Mutating a nanobody against a STAS/SEC14 domain-containing protein from Nitrospira

Target sequence: MSYNLKVIPISEFLRSDVTGVVDLKASRELLKGLIEICAKENLDRILIDGREASSSASTVDVWTLANDLGTLGLSRDYRVAVLNRPKDDFDRMAFLELCATNRGYQLRAFRGFEEAFTWLTAGDEVGE

Starting nanobody, numbered sequentially rather than by an antibody scheme: EVQLVESGGGLVQAGGSLRLSCVASGISISRRALAWYRQPPGNERDWVATISRKRTFYADSVKGRFTVSRDNAKNTLYLQMNSLEPEDTATYYCWDAETRIWGQGTLVTVSS

The predicted pose of the binder on its target:
């Protein structure tokens, strides 16, 4: 495992700061752990700040991760925002977003913290 | 189809005030998270303010001077800008979080 994780529960969502290099195995462990914390804290909004991280995951790895989301405990009620800064890492997470969205999950890739933050608060306004 | 149309930009002297409007169509703004951004000349877009059902949030550079609000009856988002400074000169955009749609922007120029 070649990454570091800092988890900060905030009243409305769980923030996770990730640094280092993240592969498929690490991605599964990270997401499963964050979902478990959310369950304990009665949260369903996750911000993964990976702007200081990079990924070694392949396109097949990303597709595989998307297939595993339900097994990892992600519910379709959750919103997961992923921040990346380098273009290749952002594009990889945008592909994960496409795969996740096709499976009914609310996972989105962002480059900006404030866009991600705004979107994570928007779920409270749907369906009224 | 969702559209966001900003208006109310113009030339204003430093210390002055201006109110921007963002009229939405194709969505109801009453329950949505929306944001204002600005793009100073030659620079990237910067976040200005967010409004959600529960709260408002502001960039440090505008806190206390700018106020975001919405008028549900007019389906319009507002940005009230007070105590304007030359550094507030920018094209201002509204943004809808769910659709990721931007308006076309409205130019604000603050002269000294």
């Amino acid at each position: 495992m070649s990454y570091n994780l800092k988890v900060i529960p905030i009243s409305e969502f769980l923030r996770s700061d990730v640094t280092g290099v993240v592969d498929l195995k690490a991605s599964r462990e990270l997401l499963k752990g964050l979902i478990e914390i959310c369950a304990k804290e009665n949260l369903d909004r996750i911000l993964i700040d990976g702007r200081e991280a990079s990924s070694s995951a392949s396109t097949v790895d990303v597709w595989t991760l998307a297939n595993d989301l339900g097994t990892l405990g992600l519910s379709r009620d959750y919103r997961v925002a992923v921040l990346n800064r380098p273009k290749d890492d952002f594009d990889r997470m945008a592909f994960l977003e496409l795969c996740a969205t096709n499976r009914g999950y609310q996972l989105r890739a962002f480059r900006g913290f404030e866009e991600a933050f705004t979107w994570l608060t928007a779920g409270d306004e749907v369906g009224e | 189809e969702v559209q966001l149309v900003e208006s109310g930009g113009g030339l204003v002297q430093a210390g002055g005030s201006l109110r921007l409007s963002c009229v939405a169509s194709g969505i109801s703004i009453s329950r949505r998270a929306l944001a204002w951004y600005r793009q100073p000349p030659g620079n990237e877009r910067d976040w200005v303010a967010t409004i959600s059902r529960k709260r408002t949030f502001y960039a440090d550079s505008v806190k206390g001077r700018f106020t975001v609000s919405r008028d549900n009856a007019k389906n319009t988002l507002y940005l009230q800008m007070n105590s304007l400074e030359p550094e507030d000169t920018a094209t201002y955009y509204c943004w809808d979080a769910e659709t990721r749609i931007w308006g076309q922007g409205t130019l604000v120029t603050v002269s000294s």

All structures and effects on binding described here are computer predictions, not measurements.

1. The first variant carries R53T, in CDR2 of the nanobody. The original arginine rests against target E125 and forms a salt bridge with target E128. The variant is expected to be a stronger binder than the starting design and becomes the best design so far. T53 only grazes target G123 and E125, so the new contacts do not explain the gain. One possibility is that a long, flexible side chain costs more to hold in place here than its salt bridge repays.

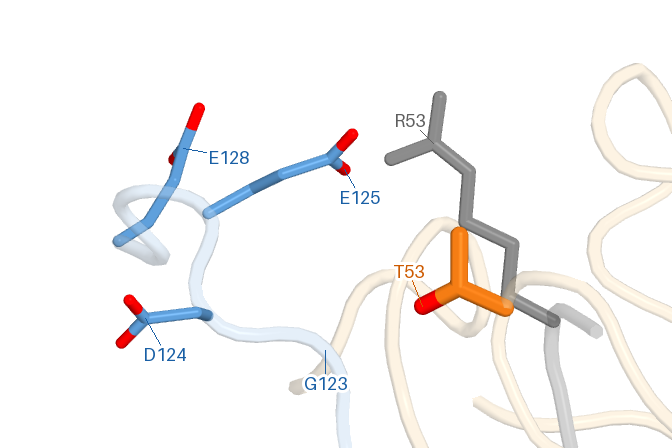
R53T near target G123, D124, E125 and E128, with the old side chain in gray, the new one in orange and target residues in blue. These views use one predicted model apiece and draw its polar contacts as dashes; the discussion ignores those that don't recur across predictions.

2. Next come R32H and A33G in CDR1, with F57Q in CDR2. R32 has no lasting contact with the target, A33 sits against target T118 and A122, and F57 lies on target F117. A stronger binder is expected, and all three mutations are kept. H32 brushes A122, G33 only skims T118 and A122, and Q57 still lies on F117. Elsewhere, nanobody R31 gains a hydrogen bond between its backbone and that of target G123, S52 bonds to the backbone of target T121, and T50 reaches F117, while Y37 loses its bond to the backbone of target E115. The loops may be settling more snugly around the end of the target's helix, though no single mutation can be credited.

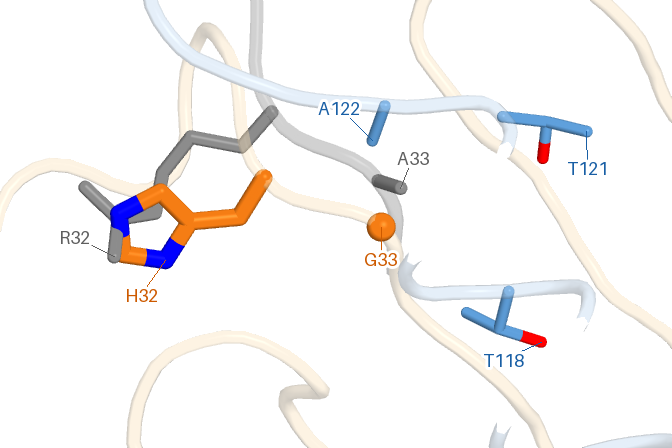
A33G and R32H beside target T118, T121 and A122.

3. K54R exchanges one positive CDR2 residue for another. The lysine touches target T121, shares a backbone hydrogen bond with it, and lies near the like charge of target R45. Expected binding is about the same, so the best design so far keeps K54. The arginine adds a salt bridge with target D44, a hydrogen bond to the backbone of D124, and packing against R45 and E125. Repulsion from R45 persists, however, and nanobody T53 loses contact with target A122, which may offset the additions.

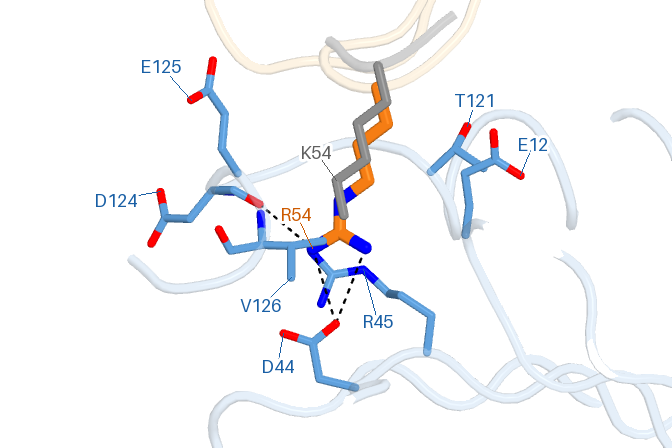
K54R among target D44, R45, T121, D124 and E125.

4. This variant combines L34T in CDR1, S52K and T53N in CDR2, and R100L in CDR3. L34 only grazes target T118. S52 hydrogen-bonds to the side chain and backbone of target T121, T53 also bonds to that backbone, and both touch A122. R100 forms a salt bridge with target E97 and rests against R108. The combination is expected to be a far weaker binder and is dropped. No reliable complex emerges, so its contacts are unknown. A lysine may not fit where the small serine sits, and leucine cannot pair with E97, but the mutations cannot be judged separately.

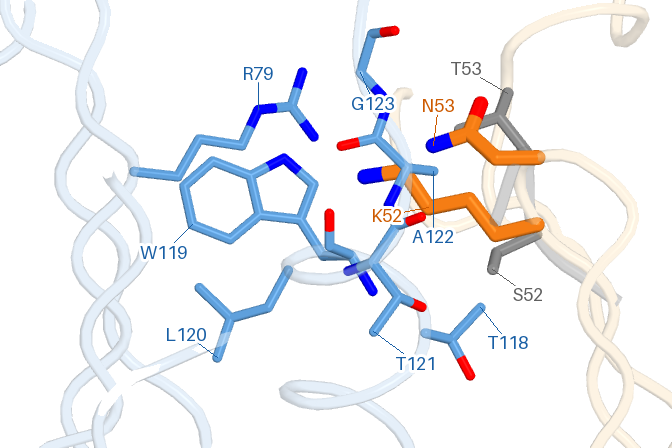
S52K and T53N near target T121, A122 and G123, with the variant laid onto the earlier design's pose.

5. R55V changes a CDR2 arginine that forms a salt bridge with target E12 and lies against E12 and F117. With valine, the nanobody is expected to be a stronger binder, and this becomes the best design so far. V55 gives up the salt bridge but still touches E12 and F117, and it now contacts target T121. An exposed charge pair often contributes little because water competes for both partners, and a compact side chain probably fits better between F117 and T121.

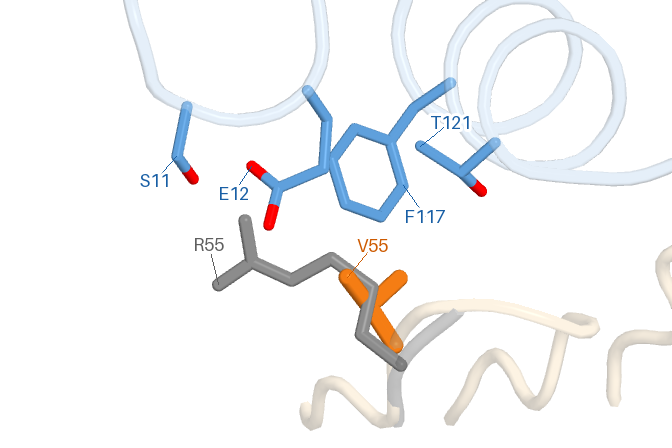
R55V beside target E12, F117 and T121.

6. R31N in CDR1 is tried with T50Y, S52Y and Q57F in CDR2. R31 forms salt bridges with target D124 and E128, besides its backbone bond to G123. T50 hydrogen-bonds to target T118, S52 bonds to T121, and both T50 and Q57 touch F117. A much weaker binder is expected, and none of the mutations is kept. The prediction yields no trustworthy binding arrangement. Crowding is a plausible cause: tyrosine has a hydroxyl, as serine and threonine do, but carries it beyond a large ring that may not fit against the helix.

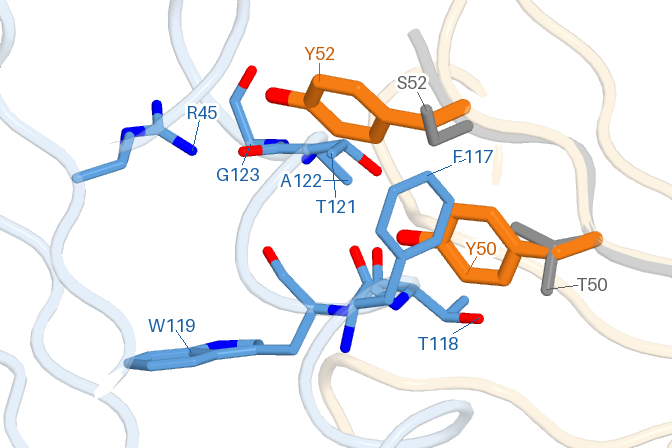
T50Y and S52Y near target F117, T118 and T121, with the variant laid onto the earlier design's pose.

7. T53S removes a methyl group from the CDR2 threonine, which hydrogen-bonds to the backbone of target T121 and touches A122. The variant is expected to bind about as well as the best design so far, and T53 stays. S53 bonds to the backbone of target G123 instead. Either small hydroxyl residue seems able to find a backbone partner here, and the methyl group appears to matter little.

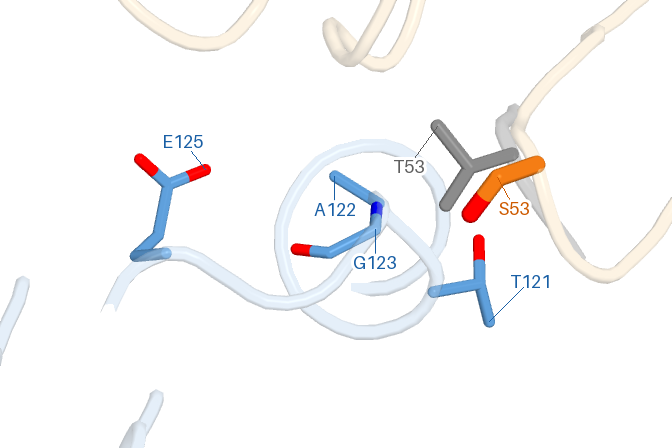
T53S next to target T121, A122 and G123.

8. Here CDR1 receives R31F and L34P, and CDR2 receives T53L and V55I. R31 pairs with target D124 and E128, L34 brushes T118, T53 bonds to the T121 backbone, and V55 rests on E12, F117 and T121. This nanobody is expected to be a far weaker binder and is set aside. Its placement on the target is too uncertain to read contacts from. Phenylalanine and leucine put hydrophobic groups beside a polar, acidic loop, and proline may distort the strand leaving CDR1. Any of these could contribute.

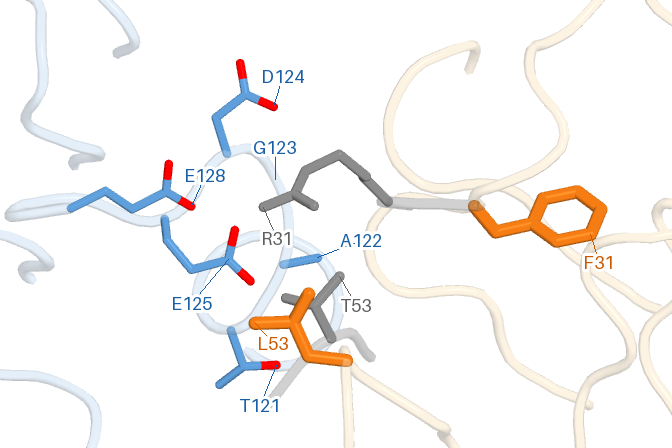
T53L and R31F near target T121, G123, D124 and E128, with the variant laid onto the earlier design's pose.

9. G33R replaces the CDR1 glycine that lightly touches target T118 and A122. On its own, this mutation is expected to make a far weaker binder, so G33 remains. No dependable complex is predicted. Position 33 faces the target helix at close range, and the likely explanation is that a gap able to hold glycine or alanine has no room for arginine.

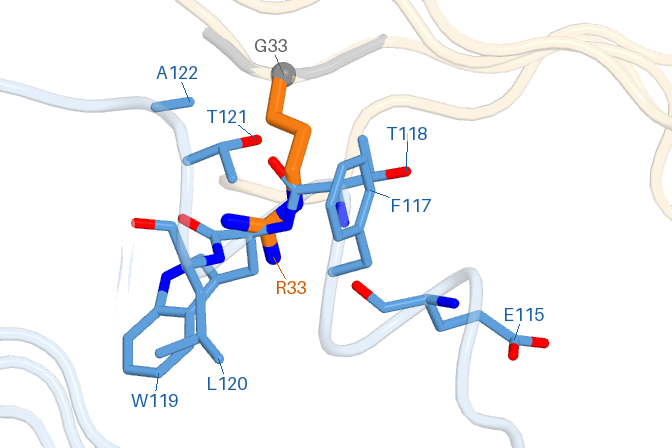
G33R facing target T118, T121 and A122, with the variant laid onto the earlier design's pose.

10. R31K and V55F are combined with H32R and G33A, which restore the starting residues. R31 engages target G123, D124 and E128, H32 and G33 make light contact around A122, and V55 touches E12, F117 and T121. The expected result is a much weaker binder, which is not carried forward. K31 only grazes the acidic loop, R32 finds no stable partner, A33 presses on T118 and A122, and F55 loses contact with F117. Nanobody S52 also loses its bond to the side chain of target T121, and T53 its bond to that residue's backbone. Added bulk at 33 or 55 may lift CDR2 away from the helix.

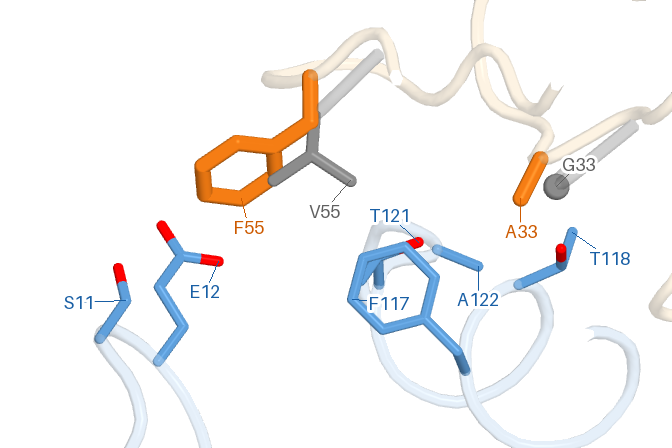
V55F and G33A with target E12, F117, T118, T121 and A122.

11. This variant spans all three CDRs with R31S, S52G, T53K and E98R. R31 pairs with target D124 and E128, and S52 and T53 hydrogen-bond to T121. E98 forms salt bridges with target R79 and R108 and a backbone hydrogen bond to R108. Expected binding hardly changes, and the best design so far stands. S31 keeps the backbone bond to target G123, G52 only skims T121, and K53 makes a backbone bond to T121 as nanobody K54 loses its own. R98 sits near the like charge of R79, but it keeps the bond to R108 and forms a salt bridge with target E125. The retained backbone bonds and the new charge pair may make up for the losses.

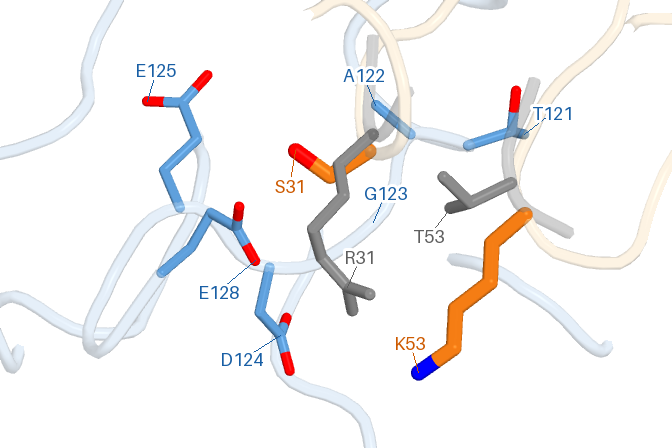
R31S and T53K near target T121, G123, D124 and E128.

12. T53S, K54N and V55A in CDR2 accompany R100N in CDR3. The original CDR2 residues all contact target T121, with V55 also on E12 and F117, while R100 pairs with target E97. The variant is expected to be a far weaker binder and is discarded. It gives no convincing bound structure. Since T53S was neutral alone, suspicion falls on the other mutations. The earlier variant that replaced R100 also fared badly, which hints that its salt bridge matters, although neither variant isolates it.

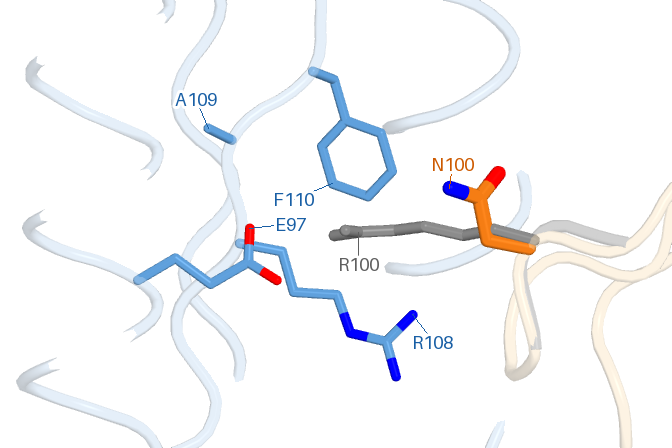
R100N near target E97, R108 and A109, with the variant laid onto the earlier design's pose.

13. I29V and R31K in CDR1 are joined by K54R and V55S in CDR2. I29 has no persistent target contact, R31 engages target G123, D124 and E128, K54 lies on T121 near R45, and V55 touches E12, F117 and T121. Together they are expected to give a stronger binder, which becomes the best design so far. V29 remains out of contact, K31 keeps the G123 bond and the D124 salt bridge, and S55 rests on F117 and T121. R54 pairs with target D44, bonds to the backbones of D124 and E125, and reaches V126. Nanobody R100 also trades packing on target R108 for a bond to the A109 backbone. K54R was neutral alone, so the gain presumably needs the other mutations. Perhaps the smaller S55 lets R54 settle better.

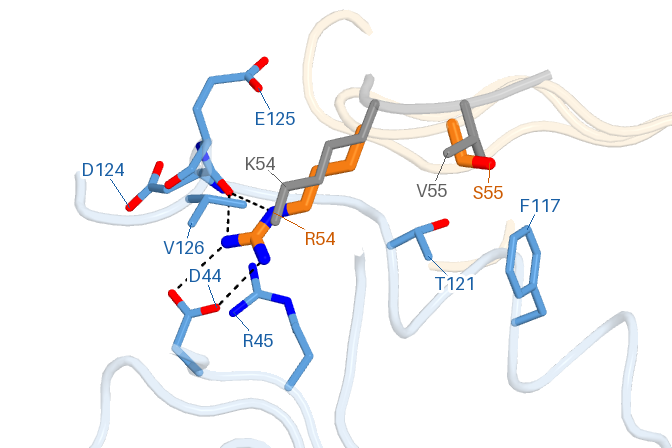
K54R and V55S with target D44, R45, F117, T121, D124, E125 and V126.

14. L34T in CDR1 is paired with T50L and T53M in CDR2. L34 brushes target T118, T50 hydrogen-bonds to T118 and touches F117, and T53 now bonds to the backbones of target T121 and G123. A far weaker binder is expected, so these mutations are dropped. T34 still only brushes T118, L50 keeps just the F117 contact, and M53 makes glancing contacts without hydrogen bonds. Nanobody R54 also slips off target V126. The lost hydrogen bonds at 50 and 53 are a likely cause, although an effect of L34T on the nanobody's fold cannot be excluded.

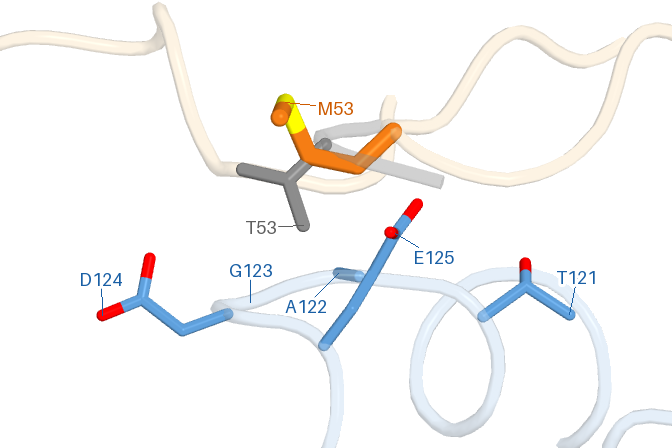
T53M beside target T121, A122 and G123.

15. E98Q removes the charge from the CDR3 glutamate that pairs with target R79 and R108, while preserving its size. The nanobody is expected to be a weaker binder, and E98 is retained. Q98 keeps the backbone bond to R108 and touches target E125, but forms no salt bridge. Farther away, nanobody K31 and R54 lose their bonds to target D124. Because the shape barely changes, the missing charge pairing is the likely reason.

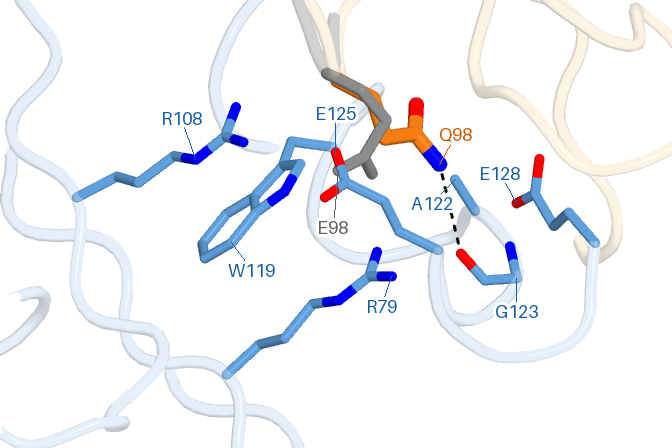
E98Q among target R79, R108 and E125.

16. E98Y puts an aromatic ring in place of the same glutamate, the partner of target R79 and R108. This variant is expected to be a much weaker binder and is not kept. Y98 retains the backbone bond to R108 and lies against target E125, without any salt bridge. Nanobody K31 again loses its pairing with target D124, and S52 and R54 lose contact with A122 and R45, respectively. Bulk probably compounds the loss of charge. Arginine is also large, but in variant 11 it found a charged partner, which tyrosine cannot do in the same way.

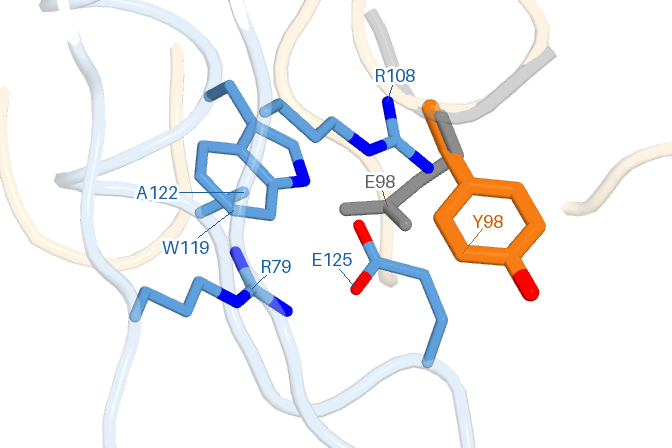
E98Y among target R79, R108 and E125.

The best design overall is variant 13, which is expected to be a far stronger binder than the starting nanobody and has a confidently predicted interface. It carries I29V, R31K, R32H, A33G, R53T, K54R, R55S and F57Q.

Final sequence: EVQLVESGGGLVQAGGSLRLSCVASGISVSKHGLAWYRQPPGNERDWVATISTRSTQYADSVKGRFTVSRDNAKNTLYLQMNSLEPEDTATYYCWDAETRIWGQGTLVTVSS

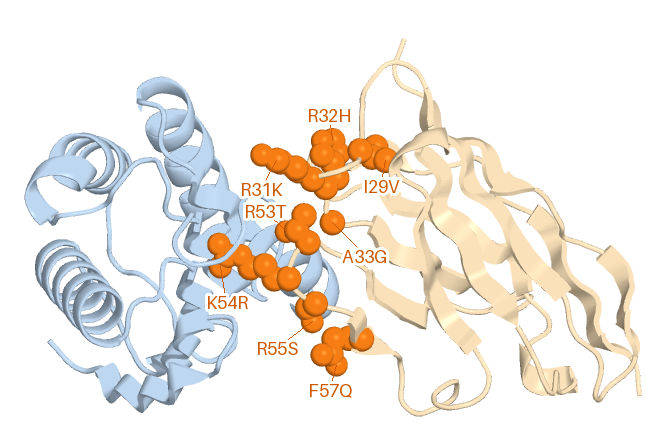
The whole final complex, with the target in pale blue, the nanobody in pale orange and side chains that differ from the start as orange spheres.

The predictions favor a binder that fits closely along the target helix from E114 to T121 and hydrogen-bonds to the loop that follows. Nanobody W47, W95 and A97 cover target E114, E115, T118 and W119, though none of them was varied. Small residues are favored where the nanobody meets the helix: glycine at 33, hydroxyl-bearing T50 and S52 for target T118 and T121, threonine or serine at 53 for the nearby backbone, and a compact valine or serine at 55. Q57 lies on target F117, apparently without needing an aromatic ring.

Around this core, the predictions favor complementary charges: nanobody K31 with target D124, R54 with D44, R100 with E97, and E98 with R79 and R108. The evidence is most direct at 98, where both uncharged replacements lowered predicted binding. Not every salt bridge is worth keeping, since replacing the arginines at 53 and 55 improved it. The clearest things to avoid are a large side chain at 33 and a neutral one at 98. Bulky residues at 50, 52 and 55, hydrophobic ones at 53 and the loss of R100 also look unfavorable, though these were only seen alongside other mutations.